# Fitting a nanobody to a polar surface of RPUSD3

A surface rich in lysine, arginine and glutamine is already well served by water, and a binder must repay the cost of displacing that water. The site considered here, on the human mitochondrial mRNA pseudouridine synthase RPUSD3, posed this problem, with nonpolar side chains scattered among polar ones across helices, strands and loops.

Target sequence: LGVRPVPEDAGFGTEARHQRQPRGSCQRSGPLGDQPFAGLLPKNLSREELVDALRAAVVDRKGPLVTLNKPQGLPVTGKPGELTLFSVLPELSQSLGLREQELQVVRASGKESSGLVLLSSCPQTASRLQKYFTHARRAQRPTATYCAVTDGIPAASEGKIQAALKLEHIDGVNLTVPVKAPSRKDILEGVKKTLSHFRVVATGSGCALVQLQPLTVFSSQLQVHMVLQLCPVLGDHMYSARVGTVLGQRFLLPAENNKPQRQVLDEALLRRLHLTPSQAAQLPLHLHLHRLLLPGTRARDTPVELLAPLPPYFSRTLQCLGLRLQ

Starting nanobody, 123 residues: EVQLVESGGGLVKPGGSLRLSCAASGFTFSNYAAAWFRQAPGKEREFVSAISWSGSTYYADSVKGRFTISRDNAKNSLYLQMNSLRAEDTAVYYCAATPGYEDFYSTHEYDYWGQGTLVTVSS

Backbone model:
Amino acid sequence: LGVRPVPEDAGFGTEARHQRQPRGSCQRSGPLGDQPFAGLLPKNLSREELVDALRAAVVDRKGPLVTLNKPQGLPVTGKPGELTLFSVLPELSQSLGLREQELQVVRASGKESSGLVLLSSCPQTASRLQKYFTHARRAQRPTATYCAVTDGIPAASEGKIQAALKLEHIDGVNLTVPVKAPSRKDILEGVKKTLSHFRVVATGSGCALVQLQPLTVFSSQLQVHMVLQLCPVLGDHMYSARVGTVLGQRFLLPAENNKPQRQVLDEALLRRLHLTPSQAAQLPLHLHLHRLLLPGTRARDTPVELLAPLPPYFSRTLQCLGLRLQ
Amino acid sequence: EVQLVESGGGLVKPGGSLRLSCAASGFTFSNYAAAWFRQAPGKEREFVSAISWSGSTYYADSVKGRFTISRDNAKNSLYLQMNSLRAEDTAVYYCAATPGYEDFYSTHEYDYWGQGTLVTVSS
Repeated sequence: LGVRPVPEDAGFGTEARHQRQPRGSCQRSGPLGDQPFAGLLPKNLSREELVDALRAAVVDRKGPLVTLNKPQGLPVTGKPGELTLFSVLPELSQSLGLREQELQVVRASGKESSGLVLLSSCPQTASRLQKYFTHARRAQRPTATYCAVTDGIPAASEGKIQAALKLEHIDGVNLTVPVKAPSRKDILEGVKKTLSHFRVVATGSGCALVQLQPLTVFSSQLQVHMVLQLCPVLGDHMYSARVGTVLGQRFLLPAENNKPQRQVLDEALLRRLHLTPSQAAQLPLHLHLHRLLLPGTRARDTPVELLAPLPPYFSRTLQCLGLRLQ
Repeated sequence: EVQLVESGGGLVKPGGSLRLSCAASGFTFSNYAAAWFRQAPGKEREFVSAISWSGSTYYADSVKGRFTISRDNAKNSLYLQMNSLRAEDTAVYYCAATPGYEDFYSTHEYDYWGQGTLVTVSS
């Protein structure tokens, strides 16, 4: 009983499920007309519609914990009066039958990414989990795994990405900028060393499905980490311009010369994705917080795994490119 | 050595005002976002207000319209003007700073913290 052999075909253990998959790979834009990216929030959402969308986005409830699959583009926080996740937590709590207990955000993906958000109706539980996540990061034990589709394939199939990053205000936008060989003075001036692990899960059509595990917290660190690998995340309209191509070779360009602009994809990739140039300009960021590990409820229990399904546009991209998770 | 030192706390009657200050040293304050948090007895630390390094301001709903955050980068100082104080504002107020954040409401986003200054609002 002790040893399970590894399958000789080295497949990812999904052959029976593959045989049941629908025929066809990538579909054209469906019944949504000119909207190829299913699963995005409507732009003119009312407060009530946002609460309904978030209620539908609940993927798990355990004791005081509520887990959401956050849609891409929803800010967690913002200015007074702005519709954000924080702004509607009382209504969401009431909609979930929590008797006006205030939900607190324990862990969240950022505005531009999608995926897991962990909320708690119990402040003590929130505090314990926040401490757990902080301790895990300090011990270099990842608790969060993002999935990303990248334009380009990293040279190594797995590795660590270390970068010193600084937040700079360029042309009215806060941008994350790498700093080479930071000194102690640079650290005191706000440069922070960042670290993530990556693993390439699948490749196809010049793209990769990559798992990313951040071990530090810094604005946009995963996007910039992938730019530093010359493999920008698909839909990255903030940092992808920092990767240039000359004679088929990719290079990093200076951040000050490459302010945010729509990501440029080559014509072959656009054909594989079945996108027009105007549709590609609206490509959502393909960065999704897919998995969180939580401590077990009993002492010394194994970690509990939370999962958020990939958004429909993400799954469509995987099909078009011949990529599979696992 | 990195330090954030709060001052200006004290006892005030309901409806009154106080101005809190936070003096920063040992790091380049102007490159940091800064915030005020507070903790009432027996409760968890909660967000009050934040200001970005570029001057954008943010407030918890419970204090908006009554509290004003500001910074003076030349003096390496952060301020919180607190008006129309209420009994529920009674807490230890903490100054915090970070070079970068995704969510300024979360305590784990902040690298440096002060020791706190007590504000008591009582008749």

All structures and changes in binding came from computational prediction, and none was measured in the laboratory. Residues are numbered sequentially along each chain, without an antibody numbering scheme. Mutations were always in the binder, and each design was made from and compared with the best so far, called the reference. The first reference, the starting nanobody, could not be placed reliably on the target.

## Proline in place of Thr107

Pro107 probably made no difference to predicted binding. Proline restricts the backbone, here in the third binding loop, CDR3, but the binder's position remained uncertain. The mutation was dropped.

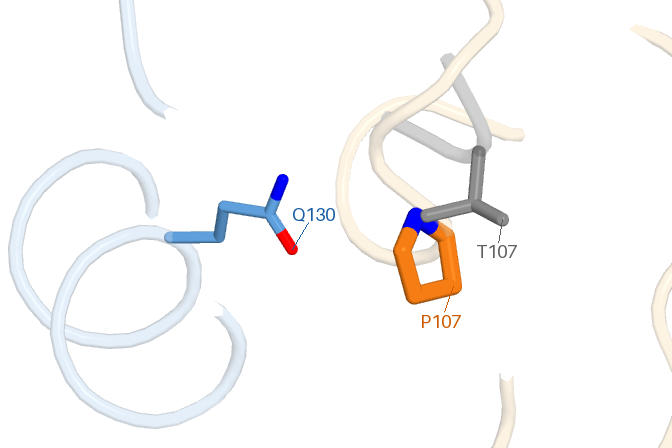
Proline (orange) in place of Thr107 (gray), with target Gln130 (blue). The close-ups each come from a single predicted structure, whose polar contacts are dashed; the description keeps to bonds found in a majority of the models.

## Tryptophan in place of Tyr32, serine in place of Thr107

Binding was modelled for the Trp32 and Ser107 variant, and the result was a gain over the reference. A defined complex emerged, with Trp32 of CDR1 against target Gly190 and Ser107 grazing target Gln130. Glycine leaves its backbone accessible to a flat ring, although neither mutation could be credited alone. Both entered the reference.

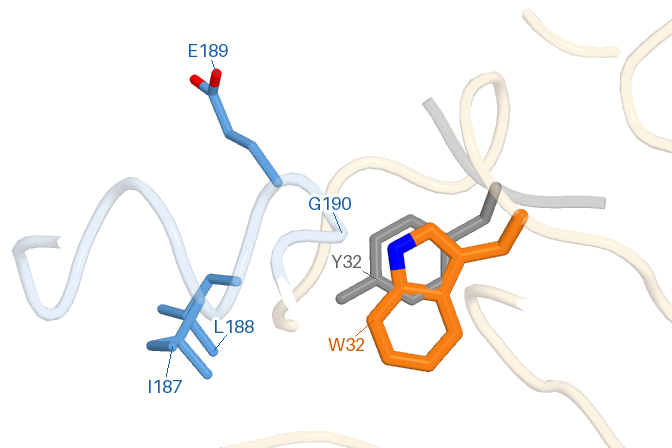
Tryptophan in place of Tyr32, with target Ile187 through Gly190.

## Tyrosine in place of Trp32, threonine in place of Asp103

With Tyr32 and Thr103 introduced, predicted affinity fell. Trp32 had rested on target Gly190, and Asp103 of CDR3 on target Val76. No dependable arrangement remained to show which loss mattered, and the reference stood.

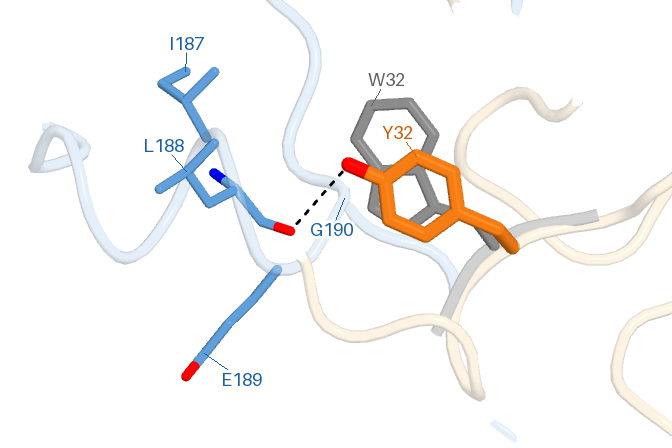
Tyrosine in place of Trp32, with target Ile187 through Gly190.

## Tyrosine in place of Trp32, threonine in place of Ser56

The binder bearing Tyr32 and Thr56 was predicted to hold the target far less well than the reference. Its placement became uncertain, and it was discarded. Ser56 of CDR2 had only brushed target Lys79, so the contacts did not explain the size of the loss.

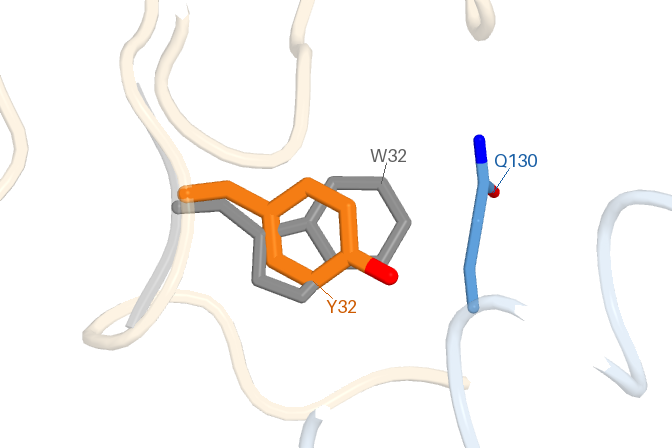
Tyrosine in place of Trp32, with target Gln130 and the old binder overlaid on the new pose.

## Tyrosine in place of Trp32, aspartate in place of Glu102

The computed change in binding for Tyr32 and Asp102 was negligible. Tyr32 still lay on target Gly190 and added a hydrogen bond to the backbone of target Ile187. In CDR3, the shorter acid exchanged packing against target Ser219 for a salt bridge with target Lys111. Tryptophan was thus dispensable in this combination, but the reference was retained.

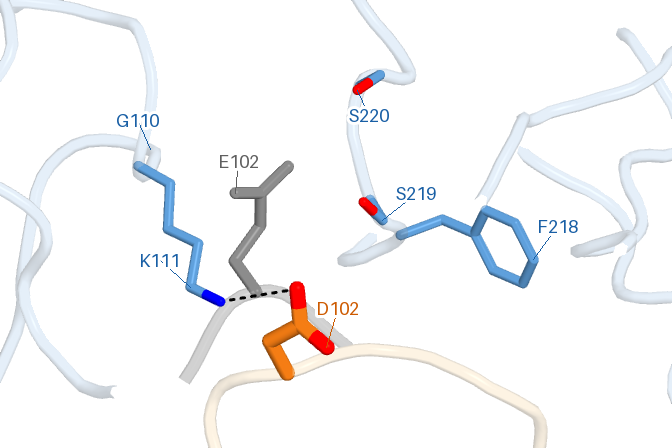
Aspartate in place of binder Glu102, with target Lys111 and Ser219.

## Tyrosine in place of Trp32, tryptophan in place of His108

Tyr32 with Trp108 probably improved predicted binding slightly. His108 of CDR3 had skimmed target Thr134 and Arg137. The larger tryptophan reached target Arg107, Gln130 and Val217, while its backbone hydrogen-bonded to Arg137. Tyr32 again bonded to the backbone of target Ile187, so either mutation could have helped. Both were carried forward.

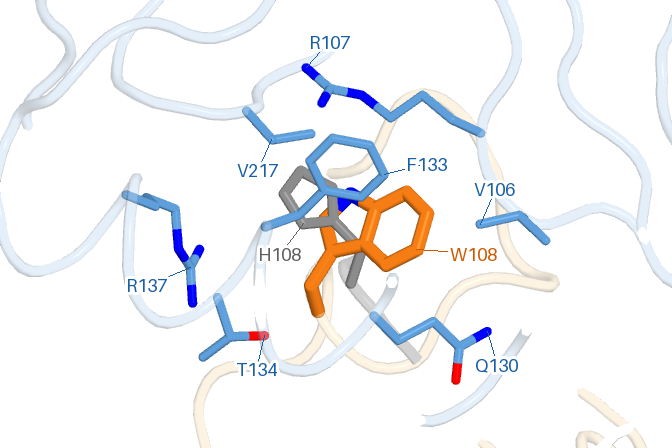
Tryptophan in place of His108, with target Arg107, Gln130, Arg137 and Val217.

## Leucine in place of Asp103, histidine in place of Trp108

Modelling of the Leu103 and His108 variant showed a loss relative to the reference. Asp103 had made only glancing contact with target Val76 and Ala108, whereas Trp108 had packed broadly. Removing the large ring may have mattered more, but the complex was too uncertain to tell. Neither mutation was kept.

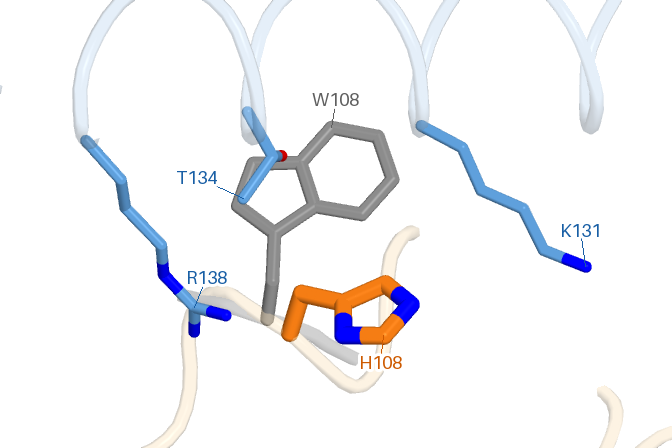
Histidine in place of Trp108, with target Lys131, Thr134 and Arg138 and the old binder overlaid on the new pose.

## Glycine in place of Ser107, histidine in place of Trp108

With Gly107 and His108 introduced, expected affinity declined. The pair removed the serine near target Gln130 along with the neighbouring indole, and the binder lost its defined position. Glycine may also have loosened the loop. The reference stood.

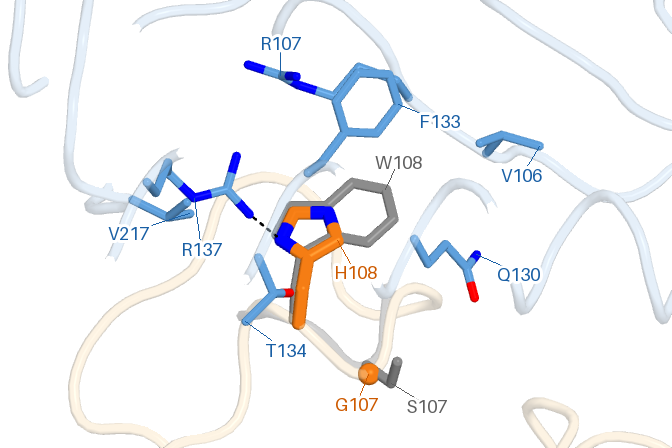
Glycine and histidine in place of Ser107 and Trp108, with target Arg107, Gln130 and Val217.

## Tryptophan in place of Tyr101

The binder bearing Trp101 was predicted to bind about as well as the reference. Tyr101 of CDR3 had lightly touched target Val217, Phe218 and Ser219. Its replacement made a backbone hydrogen bond to Ser219, but binder Trp53 lost its packing against target His169 and Asn174. These changes may have cancelled, and the mutation was not adopted.

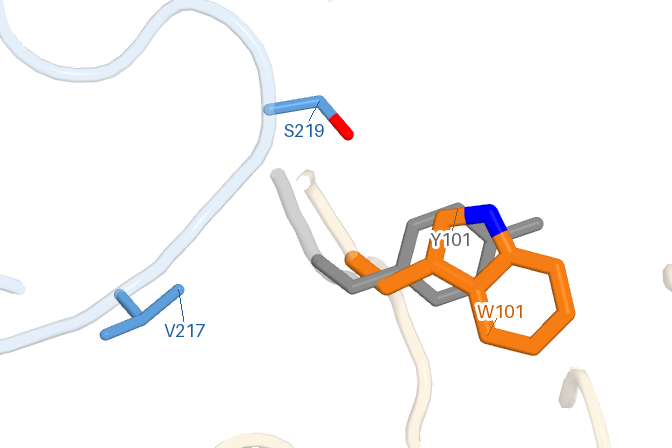
Tryptophan in place of Tyr101, with target Val217 and Ser219.

## Histidine in place of Trp108, methionine in place of Glu109

The computed effect of His108 and Met109 was a decrease in binding. Both former CDR3 residues had leaned on target Val217. Although methionine can suit a nonpolar neighbour, no reliable complex formed, and the pair was dropped.

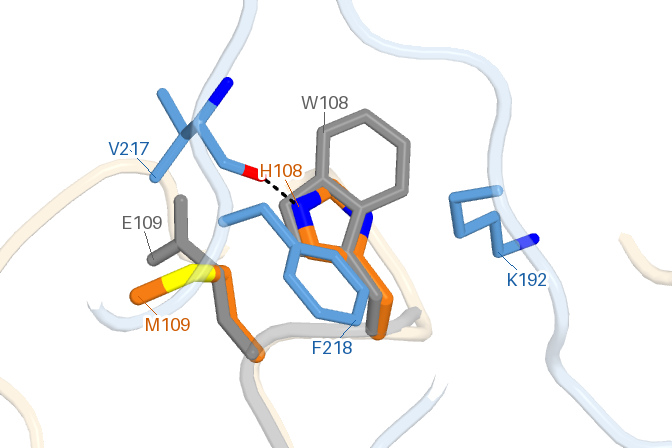
Histidine and methionine in place of Trp108 and Glu109, with target Lys192, Val217 and Phe218 and the old binder overlaid on the new pose.

## Glycine in place of Ser106, histidine in place of Trp108

Gly106 with His108 probably impaired predicted binding. Ser106 of CDR3 had scarcely reached target Val106. As in the earlier pairs that removed Trp108, the placement became uncertain, which implicated the shared mutation without isolating it. The reference was unchanged.

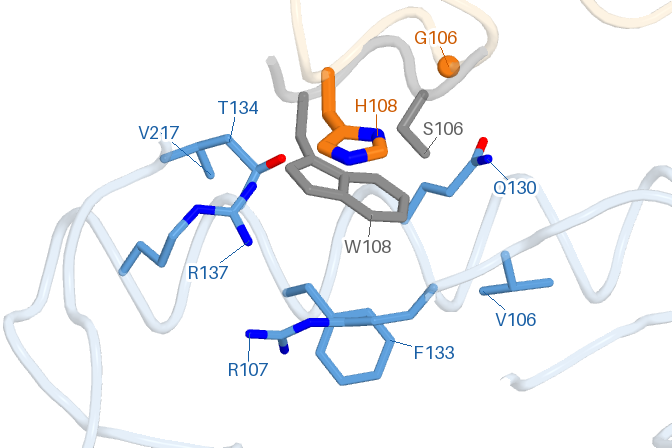
Glycine and histidine in place of Ser106 and Trp108, with target Val106, Arg107 and Gln130.

## Tyrosine in place of Trp108

Binding was modelled for the Tyr108 variant, and the result was a large gain. The ring left target Arg107 and Val217 to lie along a target helix, against Gln130, Lys131 and Thr134. The residue also hydrogen-bonded to target Ser127 and, through its backbone, to target Arg138. Nearby, binder Glu109 gained a salt bridge with target Arg137.

Even polar side chains offer hydrocarbon surface, and a single ring appeared to fit this patch better than the fused rings of tryptophan. Tyr108 entered the reference.

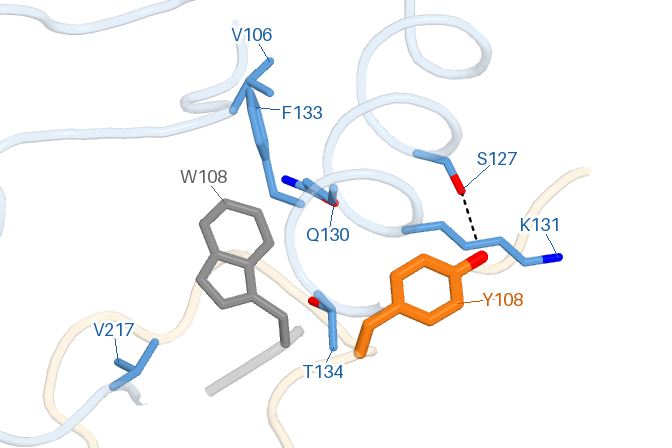
Tyrosine in place of Trp108, with target Ser127, Gln130, Lys131 and Thr134.

## Glutamate in place of Lys64, histidine in place of Tyr108

With Glu64 and His108 introduced, predicted affinity fell sharply. The pair reversed a framework charge at the fringe of the interface, near target Ser87, and removed the tyrosine from the target helix. No trustworthy arrangement remained to separate these effects, and both mutations were discarded.

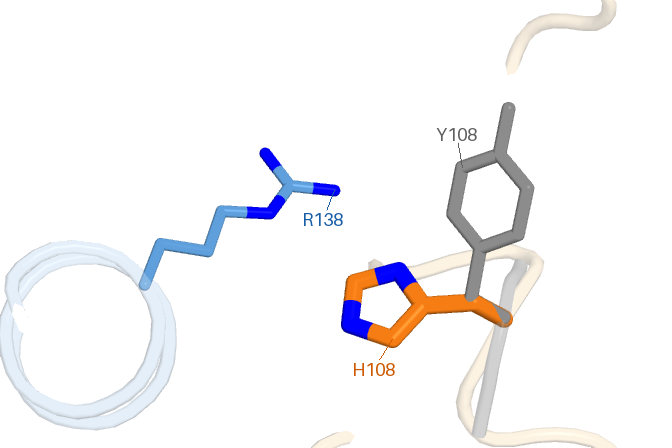
Histidine in place of Tyr108, with target Arg138 and the old binder overlaid on the new pose.

## Tyrosine in place of Phe104, glutamine in place of Glu109

The binder bearing Tyr104 and Gln109 was expected to bind about as well as the reference. Phe104 of CDR3 had packed against target Thr77 and Phe86, whereas tyrosine only grazed Thr77. Neutral Gln109 rested on target Val217, giving up the salt bridge to target Arg137 and a hydrogen bond to target Thr134. New framework contacts may have compensated, as binder Glu44 paired with target Lys131 and binder Phe47 met target Phe86. The reference stood.

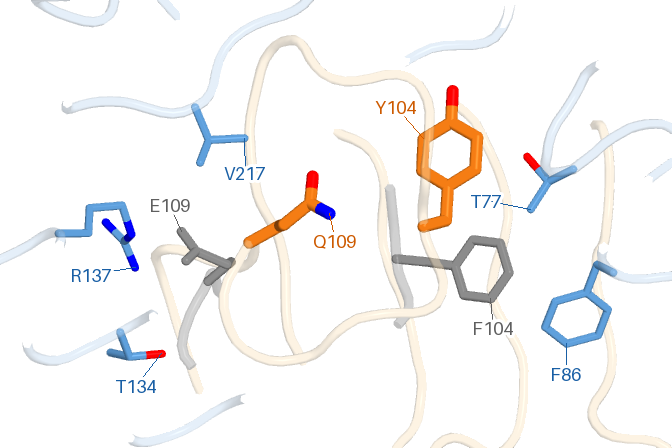
Tyrosine and glutamine in place of Phe104 and Glu109, with target Thr77, Phe86, Arg137 and Val217.

## Methionine in place of Ala34, threonine in place of Tyr58, histidine in place of Tyr108

The computed change for Met34, Thr58 and His108 was a decrease in binding. Position 34 of CDR1 made no lasting target contact in either form. In CDR2, Thr58 kept target Thr77 but exchanged target Gly78 for Phe86. His108 stayed on the helix without bonding to target Ser127. Binder Thr28 and Tyr32 also lost hydrogen bonds to the target backbone at Leu188 and Ile187, a plausible contributor to the decline. None of the mutations was kept.

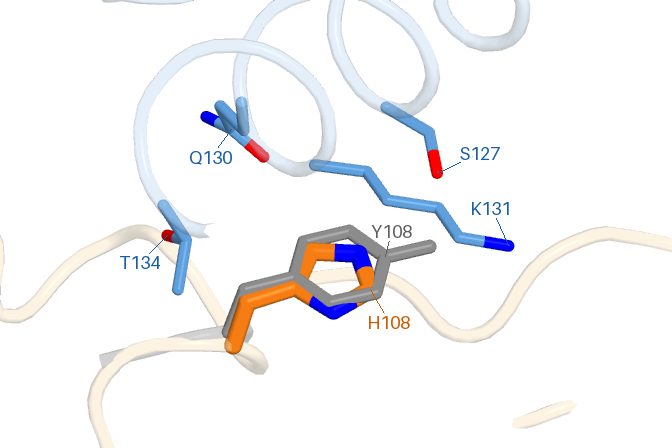
Histidine in place of Tyr108, with target Ser127, Gln130, Lys131 and Thr134.

## Histidine in place of both Tyr101 and Tyr108

His101 with His108 probably improved predicted binding slightly. His101 preserved contact with target Val217, His108 preserved the helix packing, and the backbone of binder Gly100 gained a hydrogen bond to target Ser219. Histidine could therefore serve at position 108 in some settings, and the tyrosine's bond to target Ser127 appeared dispensable. This design became the reference.

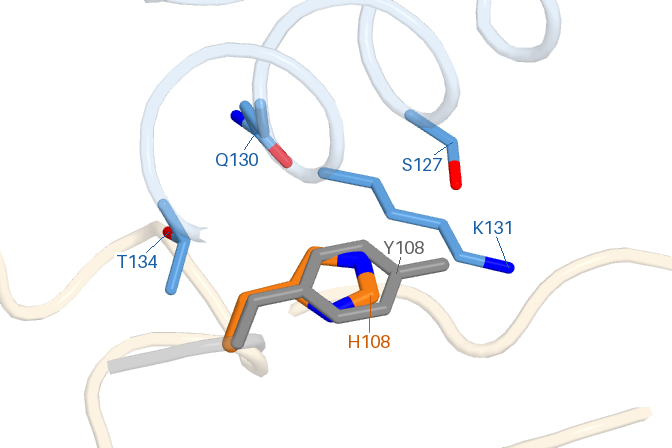
Histidine in place of Tyr108, with target Ser127, Gln130, Lys131 and Thr134.

## Lysine, glutamate, methionine and aspartate in place of Asp61, Thr98, His101 and Ser106

Modelling of the variant with Lys61, Glu98, Met101 and Asp106 showed a gain in binding. Framework Asp61 had sat near the like charge of target Glu102, whereas lysine packed against that residue and target Pro90. In CDR3, Glu98 turned a faint contact with target Lys192 into a salt bridge. Met101 found no steady partner, and Asp106 lay against target Gln130 as serine had. Better charge matching was a reasonable explanation, though no mutation was tested alone. All four were carried forward.

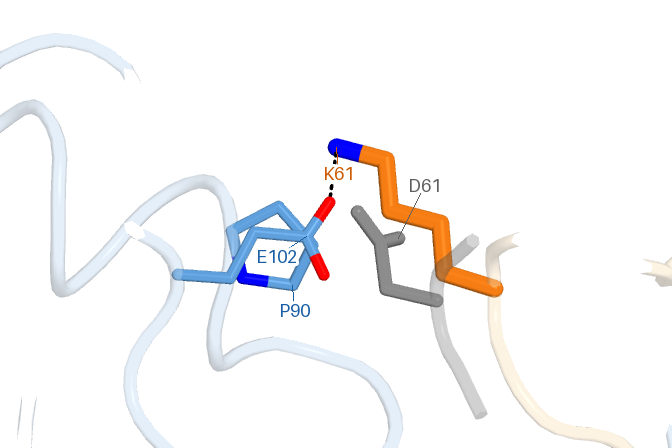
Lysine in place of Asp61, with target Pro90 and Glu102.

## Leucine in place of Met101, phenylalanine in place of His108

With Leu101 and Phe108 introduced, predicted affinity rose. Leu101 just reached target Val217, while Phe108 covered the same target residues as histidine: Ser127, Gln130, Lys131 and Thr134. A nonpolar ring may have been easier to bury there. Binder Tyr58 and Asp103 also gained hydrogen bonds to the target backbone at Gly78 and Thr77, respectively. The gain belonged to the pair, and both were kept.

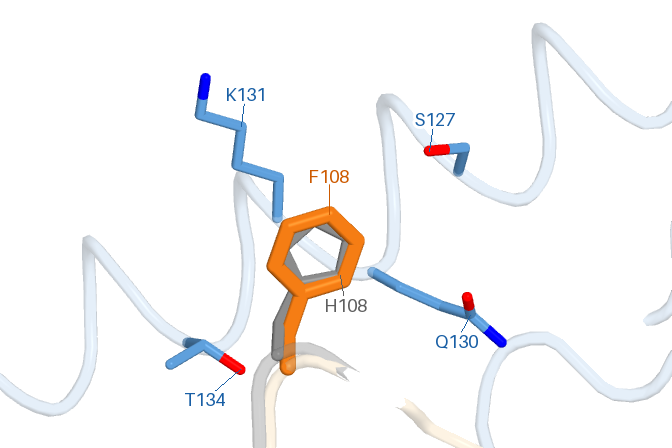
Phenylalanine in place of His108, with target Ser127, Gln130, Lys131 and Thr134.

## What the target asked of a binder

This last design was the best overall, with a confidently modelled interface and far better predicted binding than the start. It differed from the start by Lys61, Glu98, Leu101, Asp106, Ser107 and Phe108.

Final sequence: EVQLVESGGGLVKPGGSLRLSCAASGFTFSNYAAAWFRQAPGKEREFVSAISWSGSTYYAKSVKGRFTISRDNAKNSLYLQMNSLRAEDTAVYYCAAEPGLEDFYDSFEYDYWGQGTLVTVSS

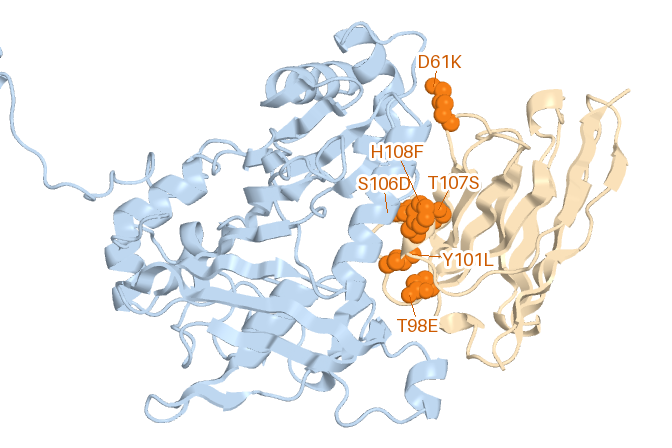
The final complex, with the target pale blue, the binder pale orange and side chains that differ from the start as orange spheres.

The predictions favored a single aromatic ring at binder position 108, laid along the target helix from Ser127 to Thr134. Tyrosine clearly surpassed tryptophan, phenylalanine served in the best design, and histidine depended on the accompanying mutations. They also favored complementary charge, with binder Glu98, Glu109 and Asp111 facing target Lys192, Arg137 and Arg138, although a design with neutral Gln109 held level.

Other aromatic and hydrogen-bonding residues carried the rest of the interface. Binder Thr28, Asn31 and Tyr32 engaged the target backbone from Ile187 to Glu189, binder Trp53 covered target Leu167 to His169, and binder Tyr58 and Asp103 held the target loop around Thr77. Position 101 accepted varied side chains.

The predictions argued against an acid at binder position 61 and, tentatively, against glycine at 106 or 107, glutamate at 64, or removal of Tyr58 or Asp103. Each of these was judged only alongside other mutations.